# A minibinder against a bacterial DNA primase

An arginine stands among the leucines of a mostly helical surface on DNA primase from Bacillota, placing a positive charge beside a hydrophobic patch. A 64-residue minibinder is modelled against this site. Nothing here has been assayed: all structures and effects on binding are computed predictions.

Target sequence: MGLFDDVKQNVTVRQAAEMYGLKPNRSGLIRCIFHNDKSPSMKVDRRYYCFGCGCTGDAIDFTAQLFGLGLRDAAMKLADDFGINYSARGRDSLESRRNILVRKPEPTPEEQWEKEYMRCLKAYLDYRIMLLEWKEKYRPKTRTEEWNDRFTTALRELVIVNYYLDTLLFGEPADKETIVREKREEIENIERKCKRYFNERGKRFDKENDSYGEPGGLSGNQRNPEYDGKRDSQKFNGELCDRIKKRSAVSR

Starting binder: MTLKELSRYLRSVKNELMLAIGLQLFDFYLDKIGKTSENVTDEEVEAFKKWFEDFRKYDPFRSN

In silico complex, binder last:
Amino acid sequence: MGLFDDVKQNVTVRQAAEMYGLKPNRSGLIRCIFHNDKSPSMKVDRRYYCFGCGCTGDAIDFTAQLFGLGLRDAAMKLADDFGINYSARGRDSLESRRNILVRKPEPTPEEQWEKEYMRCLKAYLDYRIMLLEWKEKYRPKTRTEEWNDRFTTALRELVIVNYYLDTLLFGEPADKETIVREKREEIENIERKCKRYFNERGKRFDKENDSYGEPGGLSGNQRNPEYDGKRDSQKFNGELCDRIKKRSAVSR
Amino acid sequence: MTLKELSRYLRSVKNELMLAIGLQLFDFYLDKIGKTSENVTDEEVEAFKKWFEDFRKYDPFRSN
């Protein structure tokens, strides 16, 4: 394996960007270096991708563009800056590689924050779905019927959950951080409640092992609900699509 | 953009976490604007897609 493979395996675009003074924001974005970018639109990760111009590549491509170097010179620069040993004339050997000190980067505070944010957001989204189901399923059928505890919990908690979701999605960064930080224990409780509820629901209807955690790529054709009323696309996230349809009938 | 086009766009999202919440985010959006899948306009669907593309920039697990 040669200089290029060694650098590709051992240096991420995020590492290169940070090494060369381009600090990604909390979302891992920088201003693109391949087009005239007015705001941060390039995600830097193991590779880069720009949502503005669609360019993508590895740390060698990134460094080549950043310093105006050919690919070989960019790879050599990364190897030197990150302490990767290589053959100067492309005469690589496996013995040269055993002297390479490679360190996988620790998650940055920004990467840790993004994980905690996404966990919090997903927990409240799942909780909202559970509460909407409770509101419909346990709705009193007569004016004299005593209200089920799940129905009253849904009415109360949906107000709170919708407020937190609105803040997490559209609020100021400081308000988002406050929710994520202060609600860690509540999130754990919500996650357990939702997991228990959805597992119980899945056992009644599930003929396949399609839970929320399953990779969607292999079942991707099942994600597009048909909403036109002829329906029974029960395989397509059918329960979520059914929630959307039922909600339109009762929403006020 | 139509709902069918949004569905196709969402299917193209390869990050499993982002795909799993995409439908939930769209449902929340519809509730916020007082619409349903039956009366949302193509302009409102396009606005969601543009917002969601910007939102995806915060995904630390993106694997396009």
């Amino acid at each position: 394996m040669g200089l290029f493979d060694d650098v590709k395996q051992n240096v991420t675009v995020r590492q290169a960007a940070e090494m060369y003074g381009l600090k990604p924001n909390r979302s891992g974005l920088i201003r693109c270096i391949f087009h005239n970018d007015k705001s941060p639109s390039m995600k830097v990760d193991r590779r880069y991708y720009c949502f503005g111009c669609g360019c993508t590549g590895d740390a060698i491509d990134f460094t080549a563009q950043l310093f105006g170097l050919g690919l070989r010179d960019a790879a050599m620069k990364l190897a030197d800056d990150f302490g990767i040993n290589y053959s100067a004339r492309g005469r690589d050997s496996l013995e040269s590689r055993r002297n390479i000190l490679v360190r996988k980067p620790e998650p940055t505070p920004e990467e840790q924050w993004e994980k905690e944010y996404m966990r919090c957001l997903k927990a409240y989204l799942d909780y909202r779905i559970m509460l909407l189901e409770w509101k419909e399923k346990y709705r009193p059928k007569t004016r004299t019927e005593e209200w089920n505890d799940r129905f009253t919990t849904a009415l109360r908690e949906l107000v709170i959950v919708n407020y937190y979701l609105d803040t997490l999605l559209f609020g100021e960064p400081a308000d988002k951080e406050t929710i994520v930080r202060e609600k860690r224990e509540e999130i754990e409780n919500i996650e357990r409640k939702c997991k228990r509820y959805f597992n119980e629901r899945g056992k009644r209807f599930d003929k396949e092992n399609d839970s929320y955690g399953e990779p969607g790529g292999l079942s991707g054709n099942q994600r597009n609900p048909e909403y036109d009323g002829k329906r029974d696309s029960q395989k397509f996230n059918g329960e979520l699509c059914d929630r959307i349809k039922k909600r339109s009938a009762v929403s006020r | 953009m139509t709902l069918k086009e949004l569905s196709r766009y969402l299917r193209s999202v390869k990050n499993e976490l982002m795909l799993a919440i995409g439908l939930q985010l769209f449902d929340f959006y519809l509730d916020k604007i007082g619409k349903t899948s039956e009366n949302v306009t193509d302009e409102e669907v396009e606005a969601f897609k543009k917002w969601f593309e910007d939102f995806r920039k915060y995904d630390p697990f993106r694997s396009n």

At the start, the binder's second helix lays Phe28 against that arginine, the target's Arg128, while binder Asp27 and Asp31 pair with its charge. Each variant adds mutations to the best binder so far, the incumbent, and is compared with it.

## 1. Positions 16 and 31

The variant with glutamate 16 to methionine and aspartate 31 to asparagine is predicted to perform far worse than the incumbent. Glu16 has no steady contact, whereas Asp31 forms salt bridges with target Arg128 and Arg247. The variant cannot be placed reliably. Losing the charge at 31 is the likelier cause, though neither mutation is isolated.

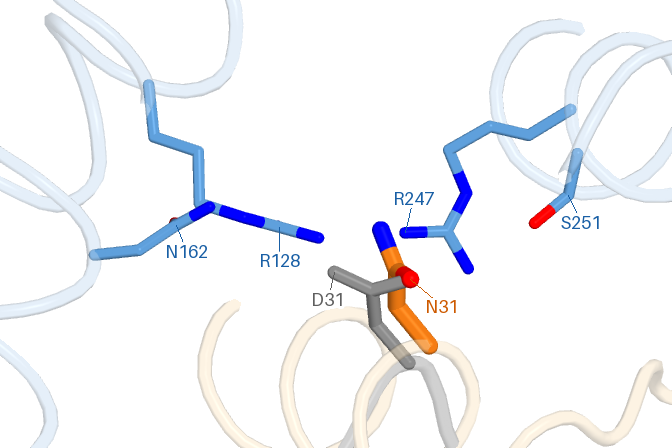
Aspartate 31 to asparagine, overlaid on the earlier pose near target Arg128 and Arg247, with the old side chain gray, the new orange and the target blue. In every panel, a dashed line is a polar contact in that particular model; the description keeps to bonds found in a majority of the models.

## 2. Positions 16 and 57

With glutamate 16 to lysine and lysine 57 to glutamate, predicted affinity stays about where it was. Lys16 gains contact with target Tyr227, position 57 stays unengaged, and the shifted pose pairs binder Glu38 with target Arg252. The added contacts bring no evident advantage, and the incumbent stays.

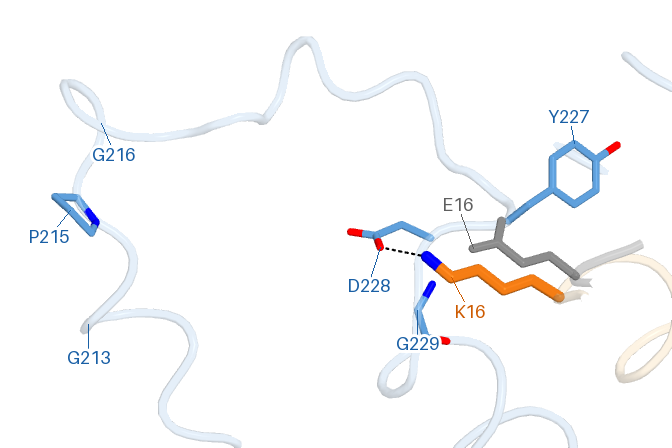
Glutamate 16 to lysine, near target Tyr227 and Asp228.

## 3. Positions 25 and 38

For leucine 25 to phenylalanine with glutamate 38 to tryptophan, the computed verdict is an impaired binder. Leu25 nestles against target Leu125 and Leu169, while the binder's loop residue Glu38 only grazes target Ser248. A ring may crowd the leucine patch, but without a dependable pose either mutation could be responsible.

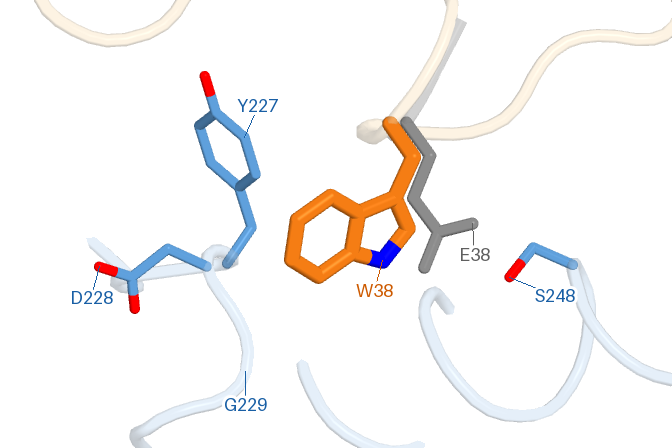
Glutamate 38 to tryptophan, overlaid near target Tyr227 and Ser248.

## 4. Positions 24 and 36

Benchmarked against the incumbent, glutamine 24 to tyrosine with threonine 36 to histidine ranks lower for predicted binding. Gln24 hydrogen-bonds to target Asp126 amid hydrophobic neighbours, and Thr36, in a binder loop, touches target Ser248. The variant's placement is uncertain; tyrosine may be too bulky to stand in for the amide.

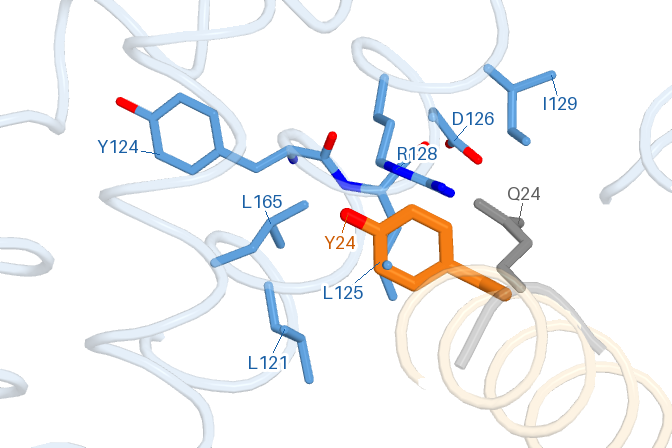
Glutamine 24 to tyrosine, overlaid near target Leu125, Asp126 and Ile129.

## 5. Position 20

Relative to the incumbent, alanine 20 to threonine is expected to bind better. Ala20, on the second helix, has no steady partner. Threonine, offering both a methyl and a hydroxyl, rests on target Phe236 and hydrogen-bonds to target Asn237. This apparently outweighs the loss of binder Gln24's bond to the backbone of target Asp126 as the pose shifts. Thr20 is carried forward.

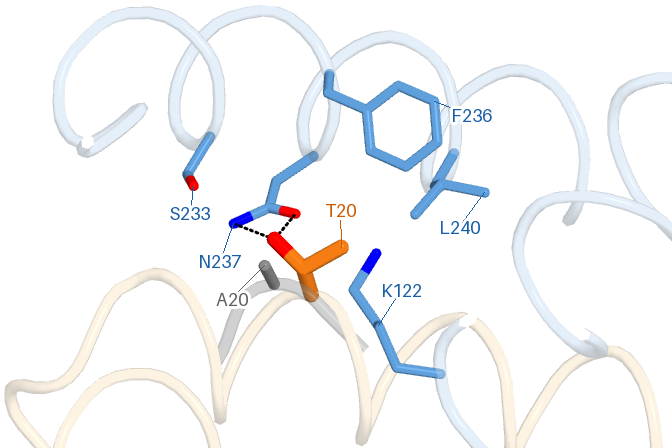
Alanine 20 to threonine, in the new pose near target Phe236 and Asn237.

## 6. Positions 28 and 34

The variant with phenylalanine 28 to glutamate and glycine 34 to glutamine is predicted to perform far worse than the incumbent. Phe28 sits among target Arg128, Asn162, Leu165, Asp166 and Leu169; Gly34 is an unengaged loop residue. No reliable pose emerges. A carboxylate plausibly suits neither the leucines nor Asp166, though losing glycine could also strain the loop.

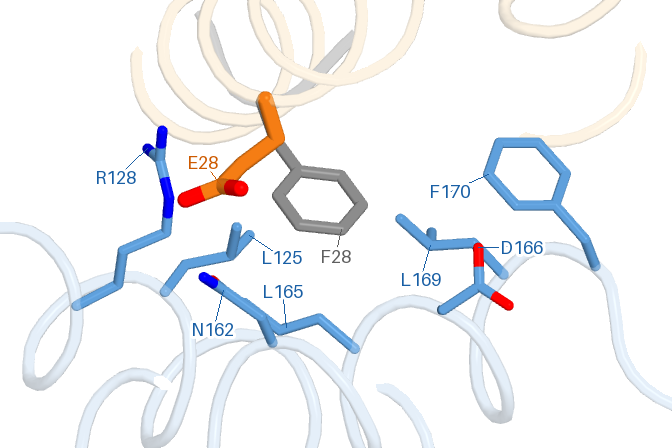
Phenylalanine 28 to glutamate, overlaid near target Leu165, Asp166 and Leu169.

## 7. Positions 28 and 30

With phenylalanine 28 to glutamine and leucine 30 to valine, predicted affinity falls sharply. The variant's position is unresolved. Since Leu30 only brushes target Ile244, suspicion rests on the missing ring, for which even a neutral polar side chain seems a poor substitute.

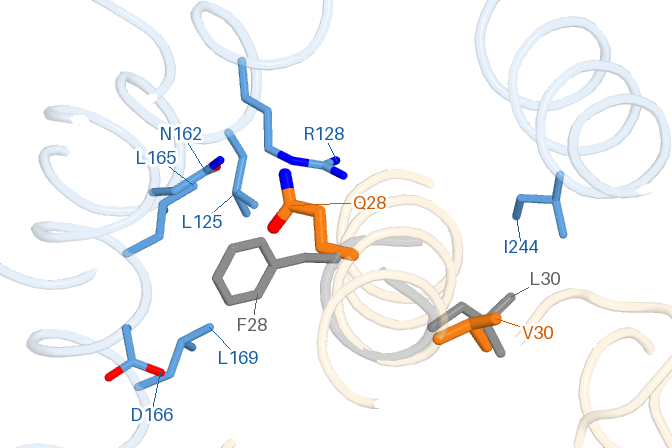
Phenylalanine 28 to glutamine and leucine 30 to valine, overlaid near target Arg128, Leu165 and Ile244.

## 8. Positions 21 and 27

For isoleucine 21 to tyrosine with aspartate 27 to glutamine, the computed verdict is a severely impaired binder. Tyr21 keeps isoleucine's contact with target Lys122, adding Leu125 and a hydrogen bond to Asp126. Gln27, however, gives up salt bridges to target Arg128 and Arg247, and binder Thr20 disengages as the pose moves. The lost charge pairing probably outweighs the gains.

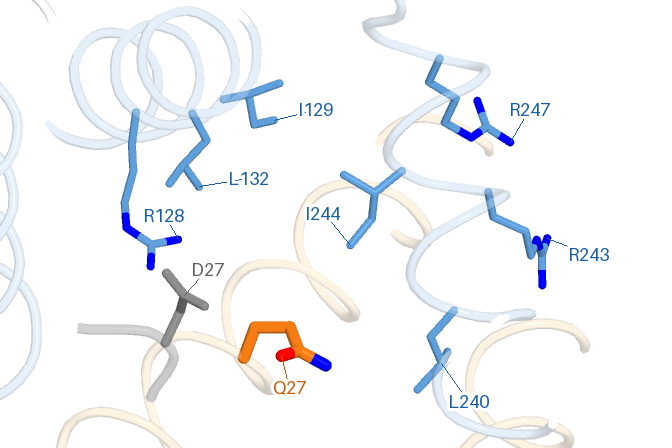
Aspartate 27 to glutamine, near target Arg128, Ile244 and Arg247.

## 9. Positions 27 and 28

Set against the incumbent, aspartate 27 to glutamine with phenylalanine 28 to isoleucine ranks far lower for predicted binding. Both the acid and the ring adjoining target Arg128 are gone, and no trustworthy pose remains. Whether isoleucine alone could serve at 28 is left open.

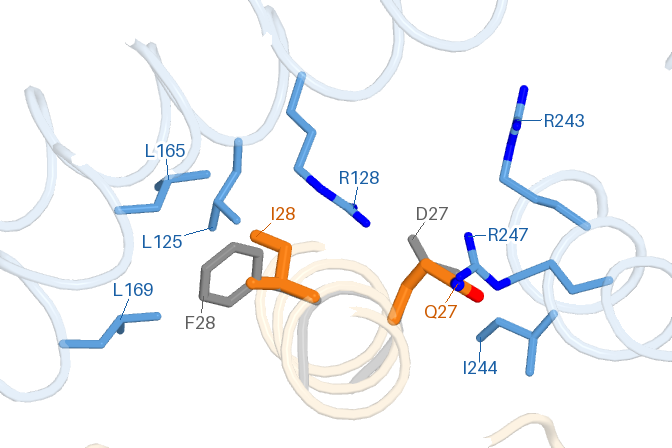
Aspartate 27 to glutamine and phenylalanine 28 to isoleucine, overlaid near target Arg128, Leu169 and Arg247.

## 10. Positions 21 and 28

Relative to the incumbent, isoleucine 21 to histidine with phenylalanine 28 to glutamine is expected to bind far worse. Polar groups replace hydrophobic ones facing target Lys122 and the leucine patch. The variant cannot be positioned with confidence, but the result again fits a need for Phe28.

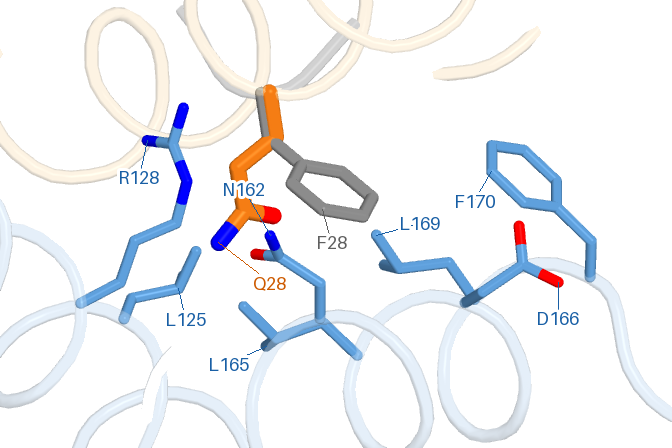
Phenylalanine 28 to glutamine, overlaid near target Arg128, Leu165 and Leu169.

## 11. Position 24

The glutamine 24 to phenylalanine variant is predicted to perform far worse than the incumbent. Gln24 lies against target Leu125 and Leu240 while hydrogen-bonding to Asp126, a bond phenylalanine cannot make. There is no dependable new pose, but this lone mutation, read with the earlier tyrosine, suggests a site for a slender polar side chain.

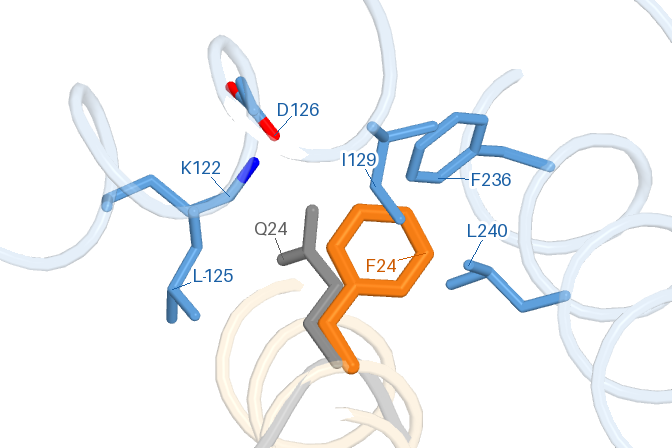
Glutamine 24 to phenylalanine, overlaid near target Leu125, Asp126 and Leu240.

## 12. Positions 21 and 58

With isoleucine 21 to tyrosine and tyrosine 58 to tryptophan, predicted affinity falls. Tyr21 reaches target Leu125 as well as Lys122, and Trp58, on the third helix, reaches target Tyr117 as well as Glu114. Binder Leu23 trades target Asn237 for Ile244, and binder Glu38 loses its hydrogen bond to target Ser248. These mixed changes do not clearly explain the decline.

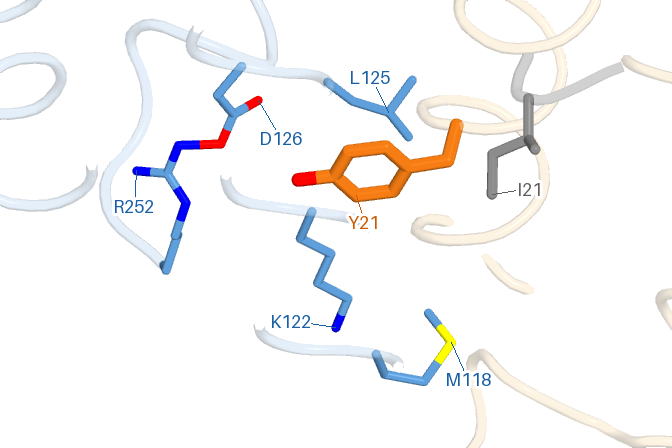
Isoleucine 21 to tyrosine, near target Lys122 and Leu125.

## 13. Positions 11 and 27

For arginine 11 to lysine with aspartate 27 to leucine, the computed verdict is a severely impaired binder. Position 11, on the first helix, exchanges a glancing contact with target Cys241 for packing against Asn237. Leu27 touches target Ile244 and Arg247 but cannot form salt bridges, and binder Thr20 loses its partners in the shifted pose. Packing seems no substitute for charge at 27.

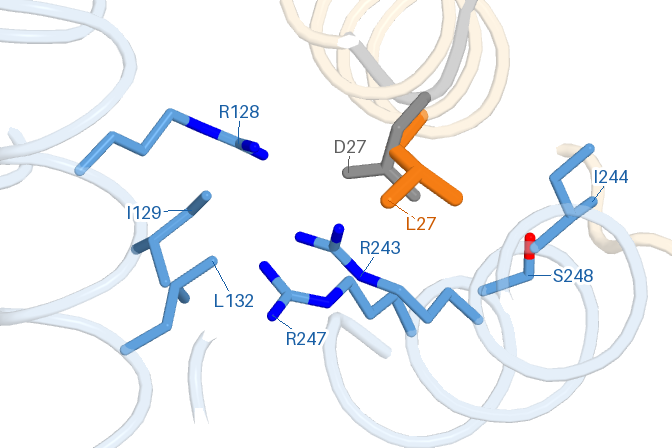
Aspartate 27 to leucine, near target Arg128, Ile244 and Arg247.

## 14. Positions 21 and 35

Benchmarked against the incumbent, isoleucine 21 to threonine with lysine 35 to glutamate ranks far lower for predicted binding. Ile21 leans on target Lys122, whose hydrocarbon stem threonine may cover poorly. The loop residue Lys35 has no steady contact, but with the pose unresolved, its charge reversal cannot be dismissed.

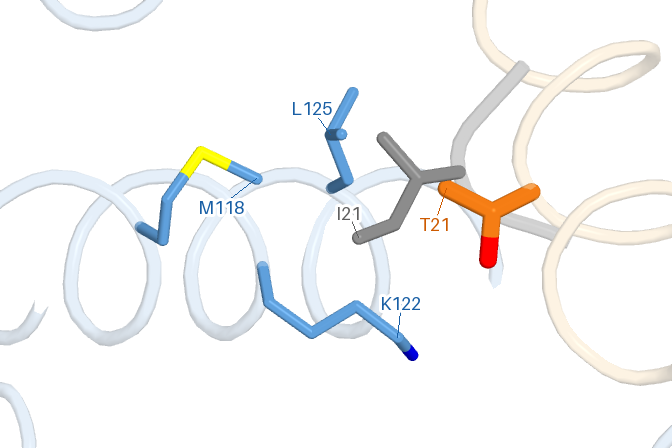
Isoleucine 21 to threonine, overlaid near target Met118, Lys122 and Leu125.

## 15. Positions 19 and 58

Relative to the incumbent, leucine 19 to arginine with tyrosine 58 to arginine is expected to bind better. Leu19 touches target Asn237 and Tyr58 target Glu114, yet neither arginine finds a steady partner. The binder shifts, bringing its Leu17 and Met18 onto target Met118 and its Ile21 onto target Leu125, while its Thr20 disengages. Any benefit seems indirect, and the contacts do not settle its source. Both arginines are carried forward.

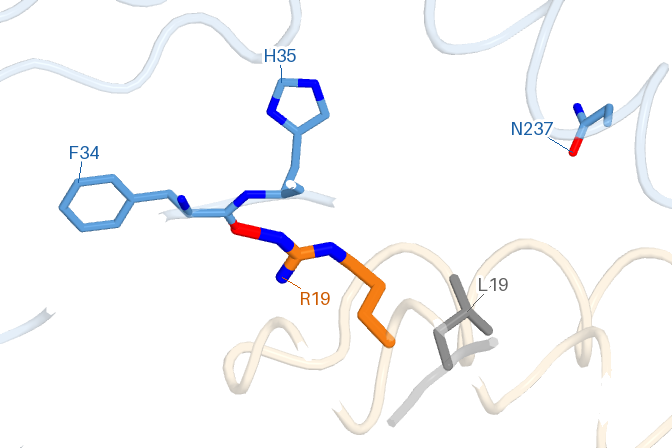
Leucine 19 to arginine, near target Phe34, His35 and Asn237.

## 16. Positions 7 and 59

The variant with serine 7 to phenylalanine and aspartate 59 to histidine is predicted to perform better than the incumbent. On the first helix, Ser7 touches target Phe236 and hydrogen-bonds to Asn237; in the shifted pose, Phe7 instead covers target Cys241, Ile244 and Lys245. The loop residue Asp59 lies near the like charges of target Glu110 and Glu114, whereas His59 hydrogen-bonds to Glu114 and meets target Tyr117 and Met118. Hydrophobic burial, relief of repulsion or both may account for the gain. Both mutations are kept.

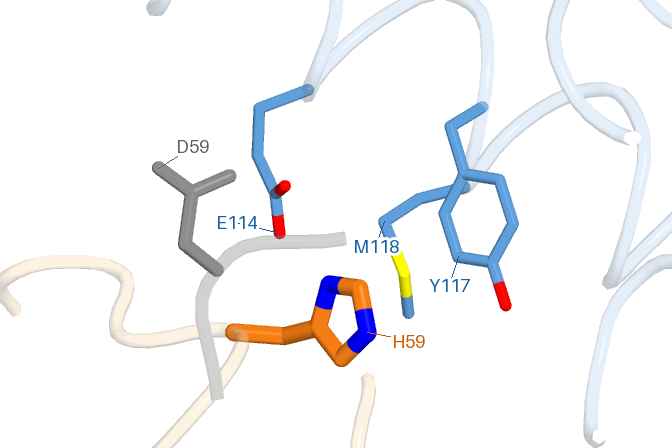
Aspartate 59 to histidine, in the new pose near target Glu114, Tyr117 and Met118.

## What the target asks of a binder

The best design carries Phe7, Arg19, Thr20, Arg58 and His59. It ranks far above the start for predicted binding, with a confidently modelled interface.

Final binder: MTLKELFRYLRSVKNELMRTIGLQLFDFYLDKIGKTSENVTDEEVEAFKKWFEDFRKRHPFRSN

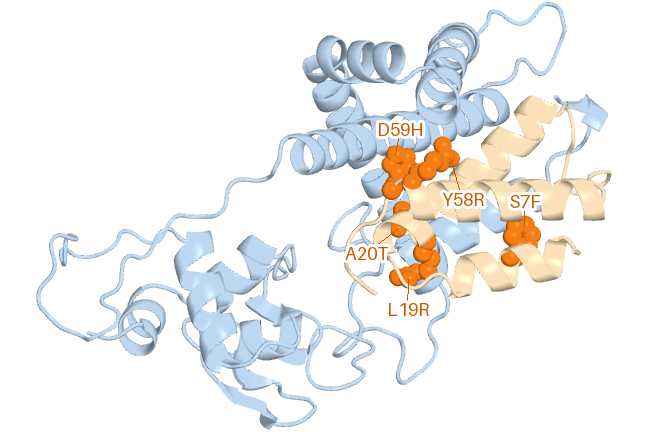
The final complex, with the target pale blue, the binder pale orange and side chains that differ from the start as orange spheres.

The predictions favor an interface carried by the binder's second helix: acids at 27 and 31 facing target Arg128 and Arg247, phenylalanine at 28 against target Leu165 and Leu169, glutamine at 24 bonding to target Asp126, and aliphatic side chains at 21 and 25. Apart from position 24, these preferences are inferred from paired mutations.

Around that core, they favor a hydrophobic ring at 7 together with histidine at 59 beside target Glu114. Threonine at 20 helps when introduced, although its contacts do not persist. The arginines at 19 and 58 help as a pair for unclear reasons, and binder Arg58 ends near the like charge of target Lys176.

The predictions argue against neutralizing the central acids, putting polar groups at 21 or 28, or placing a ring at 24, and extra contacts elsewhere are no assurance of making up the loss.